The surface covered by the binder was a largely hydrophobic patch on a polyketide cyclase from Actinomycetota, made up of a helical stretch and the loops beside it. The binder was a helical miniprotein of 90 residues. Every structure and every effect on binding described here came from computation, and none was measured.

Target sequence, possibly a single domain of the protein: MPELPSDADIACPASTIFDIIIDLKGEGRWLSESSAFKGTVEISTDPVQLGTTYREPGPIGVRNGVVTEFDPPTRITFDQPMTLKWHLGTLGVVLRYTLTPCDGGTHVHRVCTLTVPSHLALLKPIFVRSFRVESARTLAALKAYADRLGHDDATGASQP

Starting binder sequence: MSRALRILRRLYRRVARRLRRRGVDVAAVRRRPIPAMAALMRDWLFNASDDELEEVADLLERRLDAGDDSPEFRKILEEFIQALAEEFPD

In silico complex, binder last:
Amino acid sequence: MPELPSDADIACPASTIFDIIIDLKGEGRWLSESSAFKGTVEISTDPVQLGTTYREPGPIGVRNGVVTEFDPPTRITFDQPMTLKWHLGTLGVVLRYTLTPCDGGTHVHRVCTLTVPSHLALLKPIFVRSFRVESARTLAALKAYADRLGHDDATGASQP
Amino acid sequence: MSRALRILRRLYRRVARRLRRRGVDVAAVRRRPIPAMAALMRDWLFNASDDELEEVADLLERRLDAGDDSPEFRKILEEFIQALAEEFPD
Repeated sequence: MPELPSDADIACPASTIFDIIIDLKGEGRWLSESSAFKGTVEISTDPVQLGTTYREPGPIGVRNGVVTEFDPPTRITFDQPMTLKWHLGTLGVVLRYTLTPCDGGTHVHRVCTLTVPSHLALLKPIFVRSFRVESARTLAALKAYADRLGHDDATGASQP
Repeated sequence: MSRALRILRRLYRRVARRLRRRGVDVAAVRRRPIPAMAALMRDWLFNASDDELEEVADLLERRLDAGDDSPEFRKILEEFIQALAEEFPD
């Protein structure tokens, strides 16, 4: 059962970062599409809360998610198993964020936990690499966006 | 021929033979438009290290040797054929 952690220090208060994470309707502002991510739809409540459901379509399968932990501004868990096309079965996917305030901002610890059923063991290396790449991309995008929303003071007033 | 290509050719041949023994028209499978999973598999296979390929080869060959006849495994075998179709002749 692979765990795929990502860590970043973000120059924003935890509450600001948490508000970005739970704004599933606004997700496209900071997280672009990729080969694996095509956005989030059918969000049951806005803003997100415990038990909110949503759907993430994709080319190899659909993730049907639910918020299973909700402790603003420090913890949120998304349980979003991916139902694969062609009746290949279901990947377990759990995303957990832990936000810890620190000097100058917040440390974000994000863990993607995969459960690959045994009949798909042959594909496990492919799924692990795909989810690892997407996990790194997602946290990097969150950091880039949140640092900018930290009102340009996160990276200073200087240009790139 | 590279070690990676020898591994892939051996696997391709075994998979194609298994599918034909089960009545699958491998030529037809090869002509299908490549689905997203097969494209992902091709990218992984041609960018994997030799050690990673040996790990996948062992997993695949163990399932083949065990006689796995599940519909899910057959679908994976068909996508494997599609992933490698351009590299190996019919």

In the starting model, binder helix 3 ran from target loop residues P59 and I60 across the helical stretch to R129. Helix 4 covered target L122, and helix 5 met target W86, L88, H119 and L123. Each candidate carried one change to the binder and was compared with the running best from which it was made, initially the starting design.

The first candidate carried R63A, which removed a helix 4 arginine that only grazed target H119. Computed binding went down sharply, and the binder could no longer be placed reliably on the target. So light a contact did not explain so large a loss, although the arginine may have supported the binder's own structure.

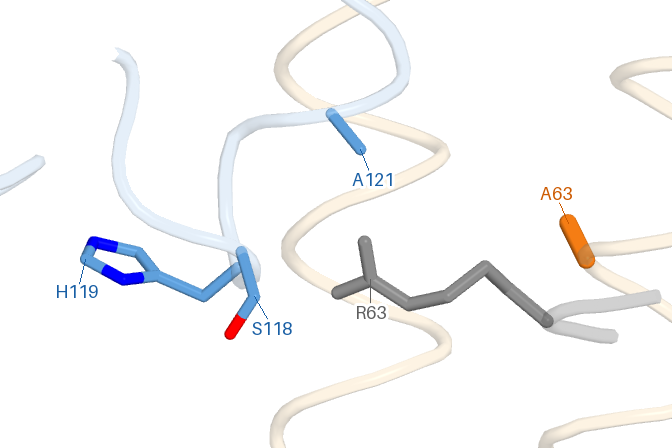
R63A overlaid on the earlier design's pose near target S118, H119 and A121, with the old side chain gray, the new one orange and target residues blue. Each close-up shows one of several predicted models, with close polar atoms joined by dashes; a bond that most other predictions lack is treated as absent in the text.

In helix 3, A36L enlarged an alanine that rested against target P59 and I60. This change was predicted to diminish binding greatly. No well-defined complex emerged, possibly because the helix lay too close to the target loop to accommodate a leucine.

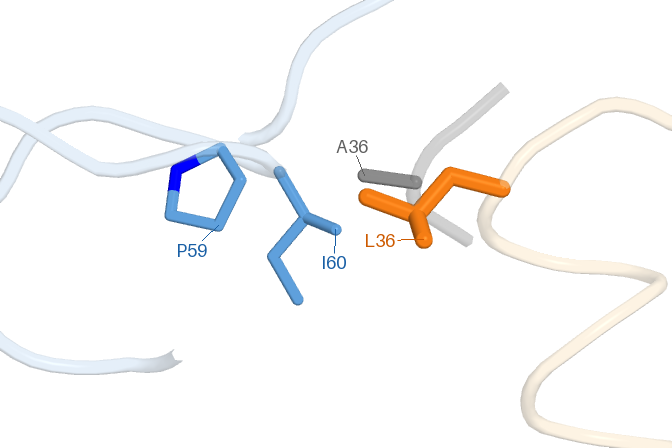
A36L beside target P59 and I60.

One turn along, L40E put a glutamate in place of a leucine that contacted target I126. The candidate underperformed in silico by a wide margin, and its position on the target was uncertain. A likely reason was the cost of stripping water from a carboxylate next to a nonpolar surface.

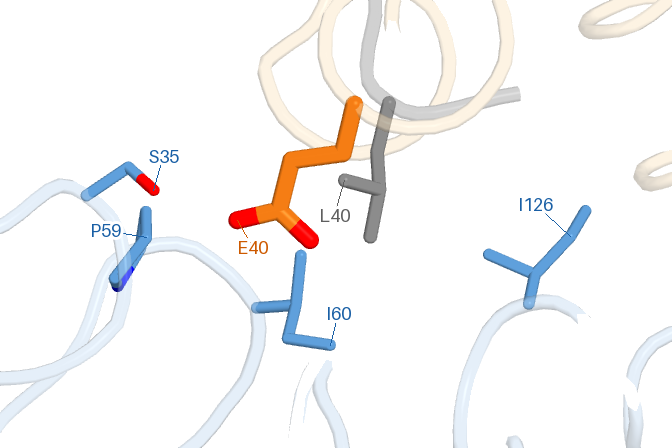
L40E with target S35, P59, I60 and I126.

M37A shortened a helix 3 methionine that lay among target I60, L123 and F127. Predicted binding was reduced. The alanine only brushed target L88, and the binder shifted: its A36 traded target P59 for W86, its W44 traded target P125 for L123, and its A48 gained a contact with target I126 while its L40 lost one. The long methionine had probably held the helix in register by filling the space between hydrophobic residues.

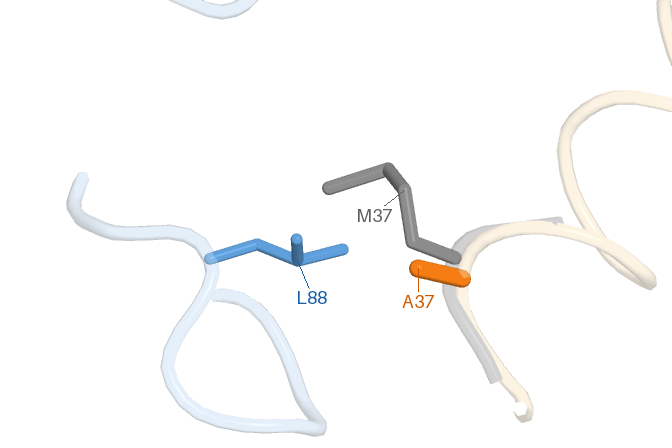
M37A near target L88, with the old binder superimposed on the new pose.

D43N neutralized a helix 3 aspartate that made marginal contact with target R129. Computed binding went down, and the model gave no dependable arrangement of the complex. Because asparagine is nearly the same size as aspartate, the result suggested that attraction to the positively charged arginine mattered even without close packing.

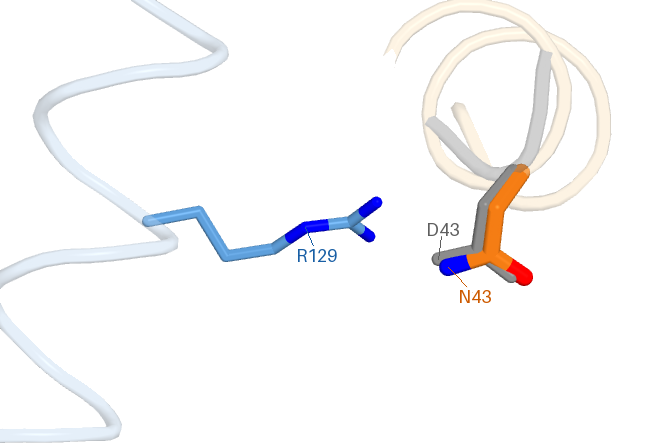
D43N and target R129, with the variant overlaid on the earlier design's pose.

Still on the starting design, E72A trimmed a helix 5 glutamate that lay against target H119. Predicted binding was improved, and this candidate became the running best. The alanine touched target L88 and H119 only lightly, and binder L40 lost its contact with target I126, so added packing did not account for the gain. Removing a charge from the edge of a hydrophobic patch may have made that edge easier to bury.

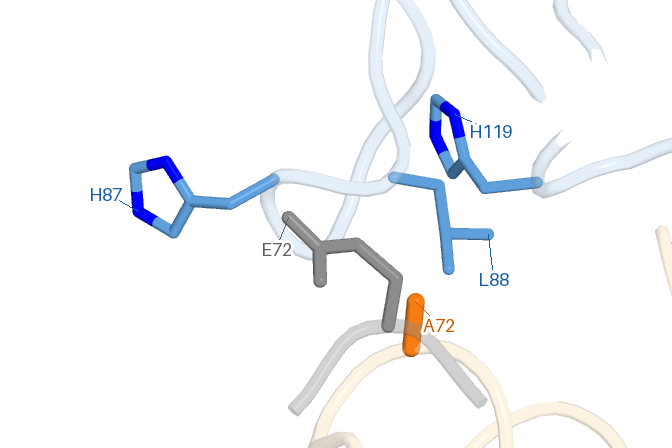
E72A with target H87, L88 and H119.

V56W introduced a tryptophan into helix 4, where the valine had scarcely reached target L122 and P125. The change was predicted to boost binding strongly, making E72A+V56W the running best. The tryptophan packed against target L122 and formed a hydrogen bond to its backbone. On helix 3, binder L40 now met target S130, while binder D43 and N47 closed onto target R129. The indole apparently bridged a gap that valine could not, and may have helped to seat the neighboring helix.

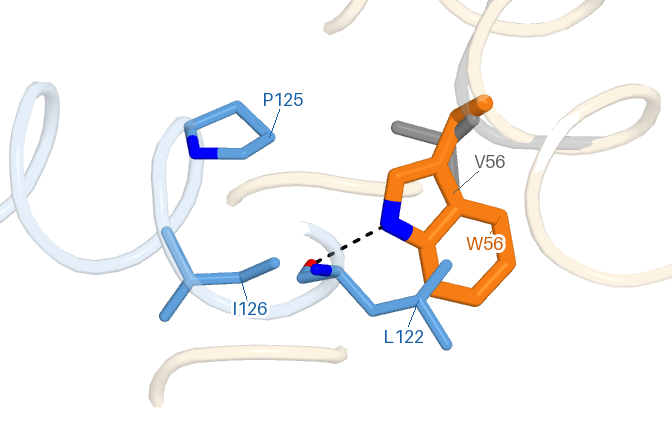
V56W beside target L122, P125 and I126.

Also in helix 4, L59V shortened a leucine that contacted target A121 and L122. Predicted binding was essentially unchanged, and the leucine was retained. Valine kept the contact with L122 but not with A121, which suggested that the latter contributed little.

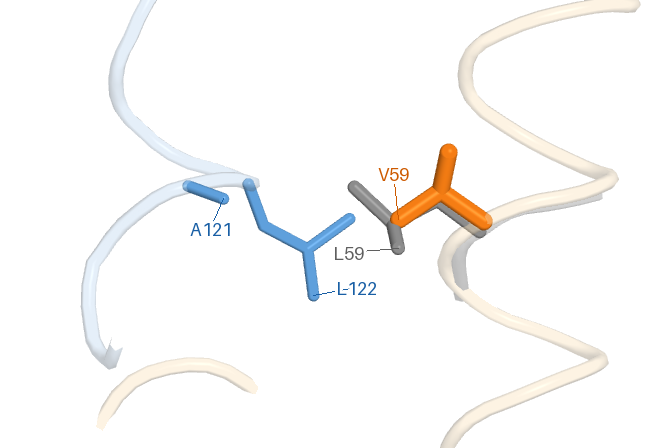
L59V with target A121 and L122.

W56I exchanged the tryptophan, with its packing and backbone hydrogen bond at target L122, for isoleucine. Computed binding fell steeply, and no reliable binding mode remained. Like the original valine, isoleucine is a compact, branched side chain with no hydrogen bond donor. Hydrophobicity alone therefore seemed insufficient here, although the comparison could not separate the indole's size from its hydrogen bond.

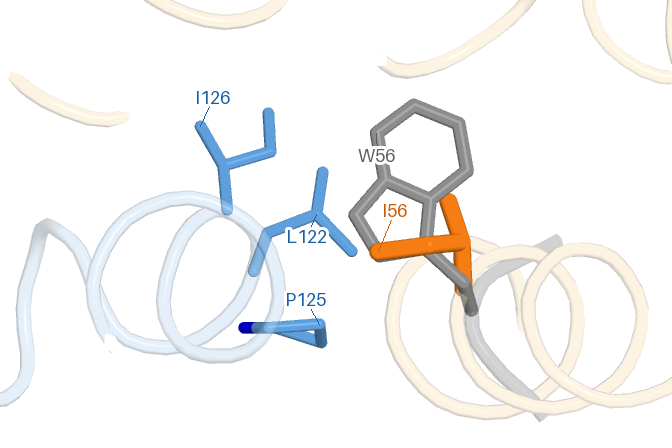
W56I beside target L122, P125 and I126.

W44L replaced the helix 3 tryptophan that spanned target P125, I126 and R129. This was predicted to destabilize the complex severely, and the binder's placement became uncertain. Leucine probably lacked the broad, flat face needed to cover successive turns of the target helix.

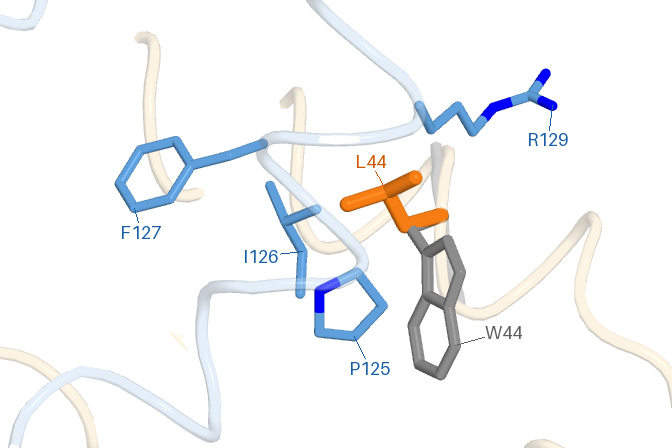
W44L overlaid on the earlier design's pose, with target P125, I126, F127 and R129.

M41R placed an arginine at a helix 3 position where methionine touched target I126. Predicted binding was greatly reduced. The arginine still reached I126, but binder M37 parted from target L123, binder D43 no longer packed against target R129, and binder R63 lost a hydrogen bond that it made to the target H119 backbone in the running best. Accommodating a charge in this nonpolar region likely disturbed the wider interface.

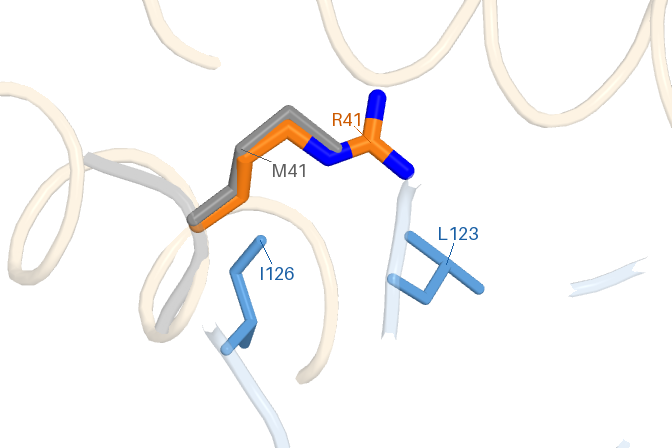
M41R with target L123 and I126.

In helix 5, F73M substituted methionine for a phenylalanine that leaned on target L122. The candidate performed about as well as the running best in silico and was not carried forward. Methionine preserved the contact, so an aromatic ring appeared unnecessary. Meanwhile, binder R63 lost its packing against target L122 and moved its hydrogen bond from the backbone of target H119 to that of S118.

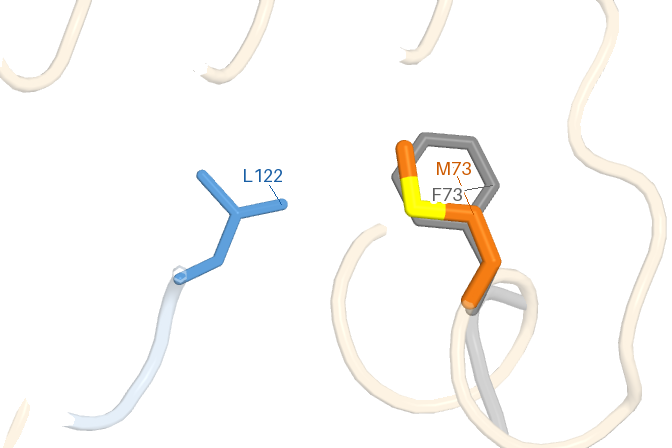
F73M against target L122.

K75F altered a helix 5 lysine that lay across target W86 and L88. Computed binding stayed level, and the lysine was kept. Phenylalanine touched the same residues, while the hydrogen bond from binder R63 to target H119 was lost. The hydrocarbon portion of lysine may already have supplied the packing available at this position.

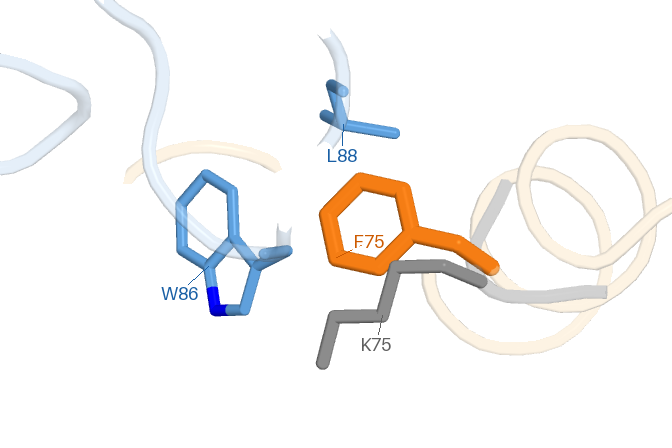
K75F with target W86 and L88.

N47Q lengthened a helix 3 asparagine that sat against target R129. There was no appreciable difference in predicted binding, and the running best stood. Glutamine formed a hydrogen bond to R129, but binder D43 lost both its packing and its salt bridge with that arginine. One polar interaction seemed to have been traded for another.

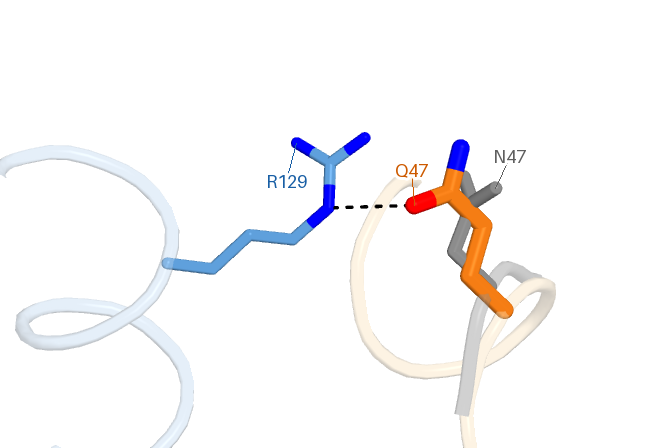
N47Q beside target R129.

With K75Q, the lysine contacting target W86 and L88 became a neutral, polar glutamine. Predicted binding was effectively unchanged, so the change was set aside. Both contacts persisted, implying that the positive charge was dispensable.

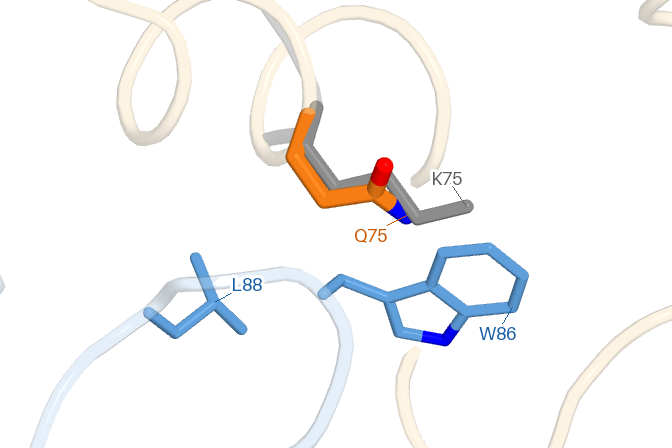
K75Q with target W86 and L88.

L60Q brought glutamine into helix 4 in place of a leucine packed against target L122. The candidate markedly underperformed the running best in silico. Glutamine still touched L122, but binder W56 lost its packing on that residue, binder L59 left target A121, and binder R63 lost its hydrogen bond to target H119. A polar amide probably fitted poorly in the hydrophobic cluster around L122 and loosened its neighbors.

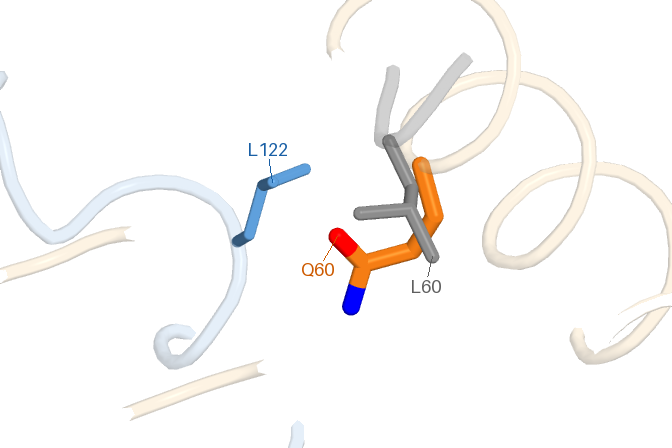
L60Q against target L122.

K75M replaced the lysine over target W86 and L88 with a flexible, nonpolar methionine. Computed binding held steady, and the running best was retained. Methionine made the same contacts as lysine, phenylalanine and glutamine, consistent with a position that accepted sizeable side chains of quite different chemistry.

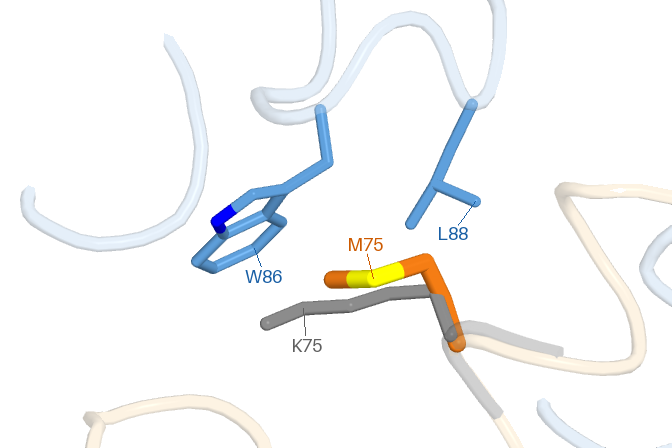
K75M with target W86 and L88.

Farther along helix 5, E79F put phenylalanine in place of a glutamate that had no persistent contact with the target. Computed binding went up, and the change was kept. The ring packed against target W86 and L88, and binder loop residue P35 also came to rest on W86, although binder R63 gave up its hydrogen bond to target H119 and its packing on L122. Fuller burial of the hydrophobic target loop, perhaps aided by removal of the charge, likely outweighed those losses.

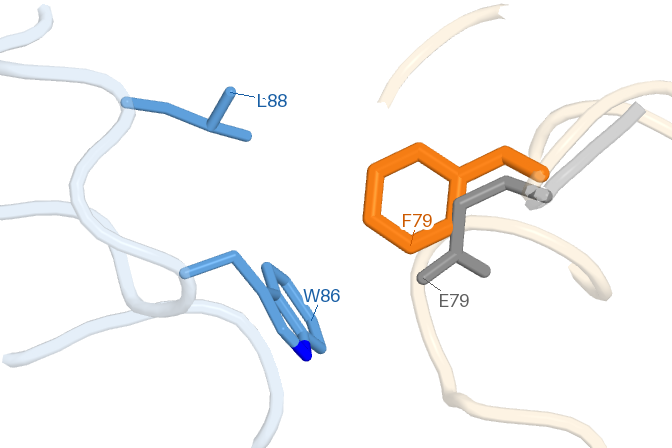
E79F with target W86 and L88.

The best design overall was V56W+E72A+E79F. It far outperformed the starting design in silico, and its interface was predicted with confidence.

Final binder sequence: MSRALRILRRLYRRVARRLRRRGVDVAAVRRRPIPAMAALMRDWLFNASDDELEEWADLLERRLDAGDDSPAFRKILEFFIQALAEEFPD

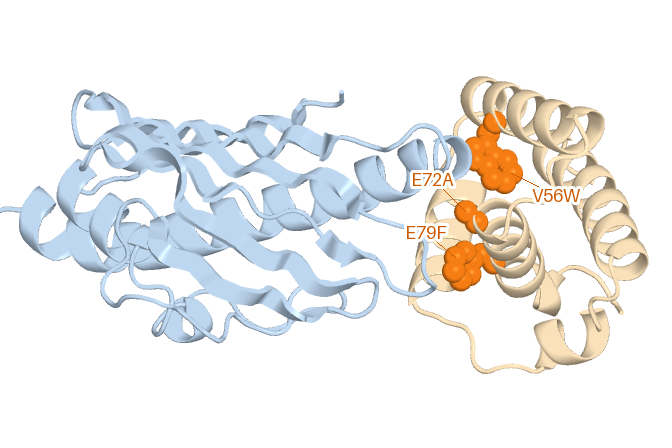
The whole final complex, with the target pale blue, the binder pale orange and the side chains that differ from the start shown as orange spheres.

Taken together, the predictions favored a binder that enclosed the target's helical stretch in large nonpolar side chains. Around target L122, this meant tryptophan at binder position 56, offering both bulk and a hydrogen bond to the backbone, and leucine at position 60. Binder L59, F73 and I76 completed the cluster, with valine tolerated at 59 and methionine at 73, while 76 was not varied. On binder helix 3, the preferred residues were a long hydrophobic M37 between target I60, L123 and F127, a nonpolar L40 and M41, a broad aromatic W44 over target P125, I126 and R129, and a small A36 against target P59.

Toward the edges, the predictions favored phenylalanine at binder position 79 to cover target W86 and L88, alanine over glutamate at binder position 72, and an acidic binder D43 opposite target R129. Binder position 75 accepted every replacement tried, and position 47 accepted either amide. Binder R63 was best retained, although its hydrogen bond to the target appeared dispensable. The binder changes to avoid, as judged by predicted binding, were charged or polar residues at 40, 41 and 60, added bulk at 36, loss of the charge at 43, and smaller side chains at 37, 44, 56 and 63.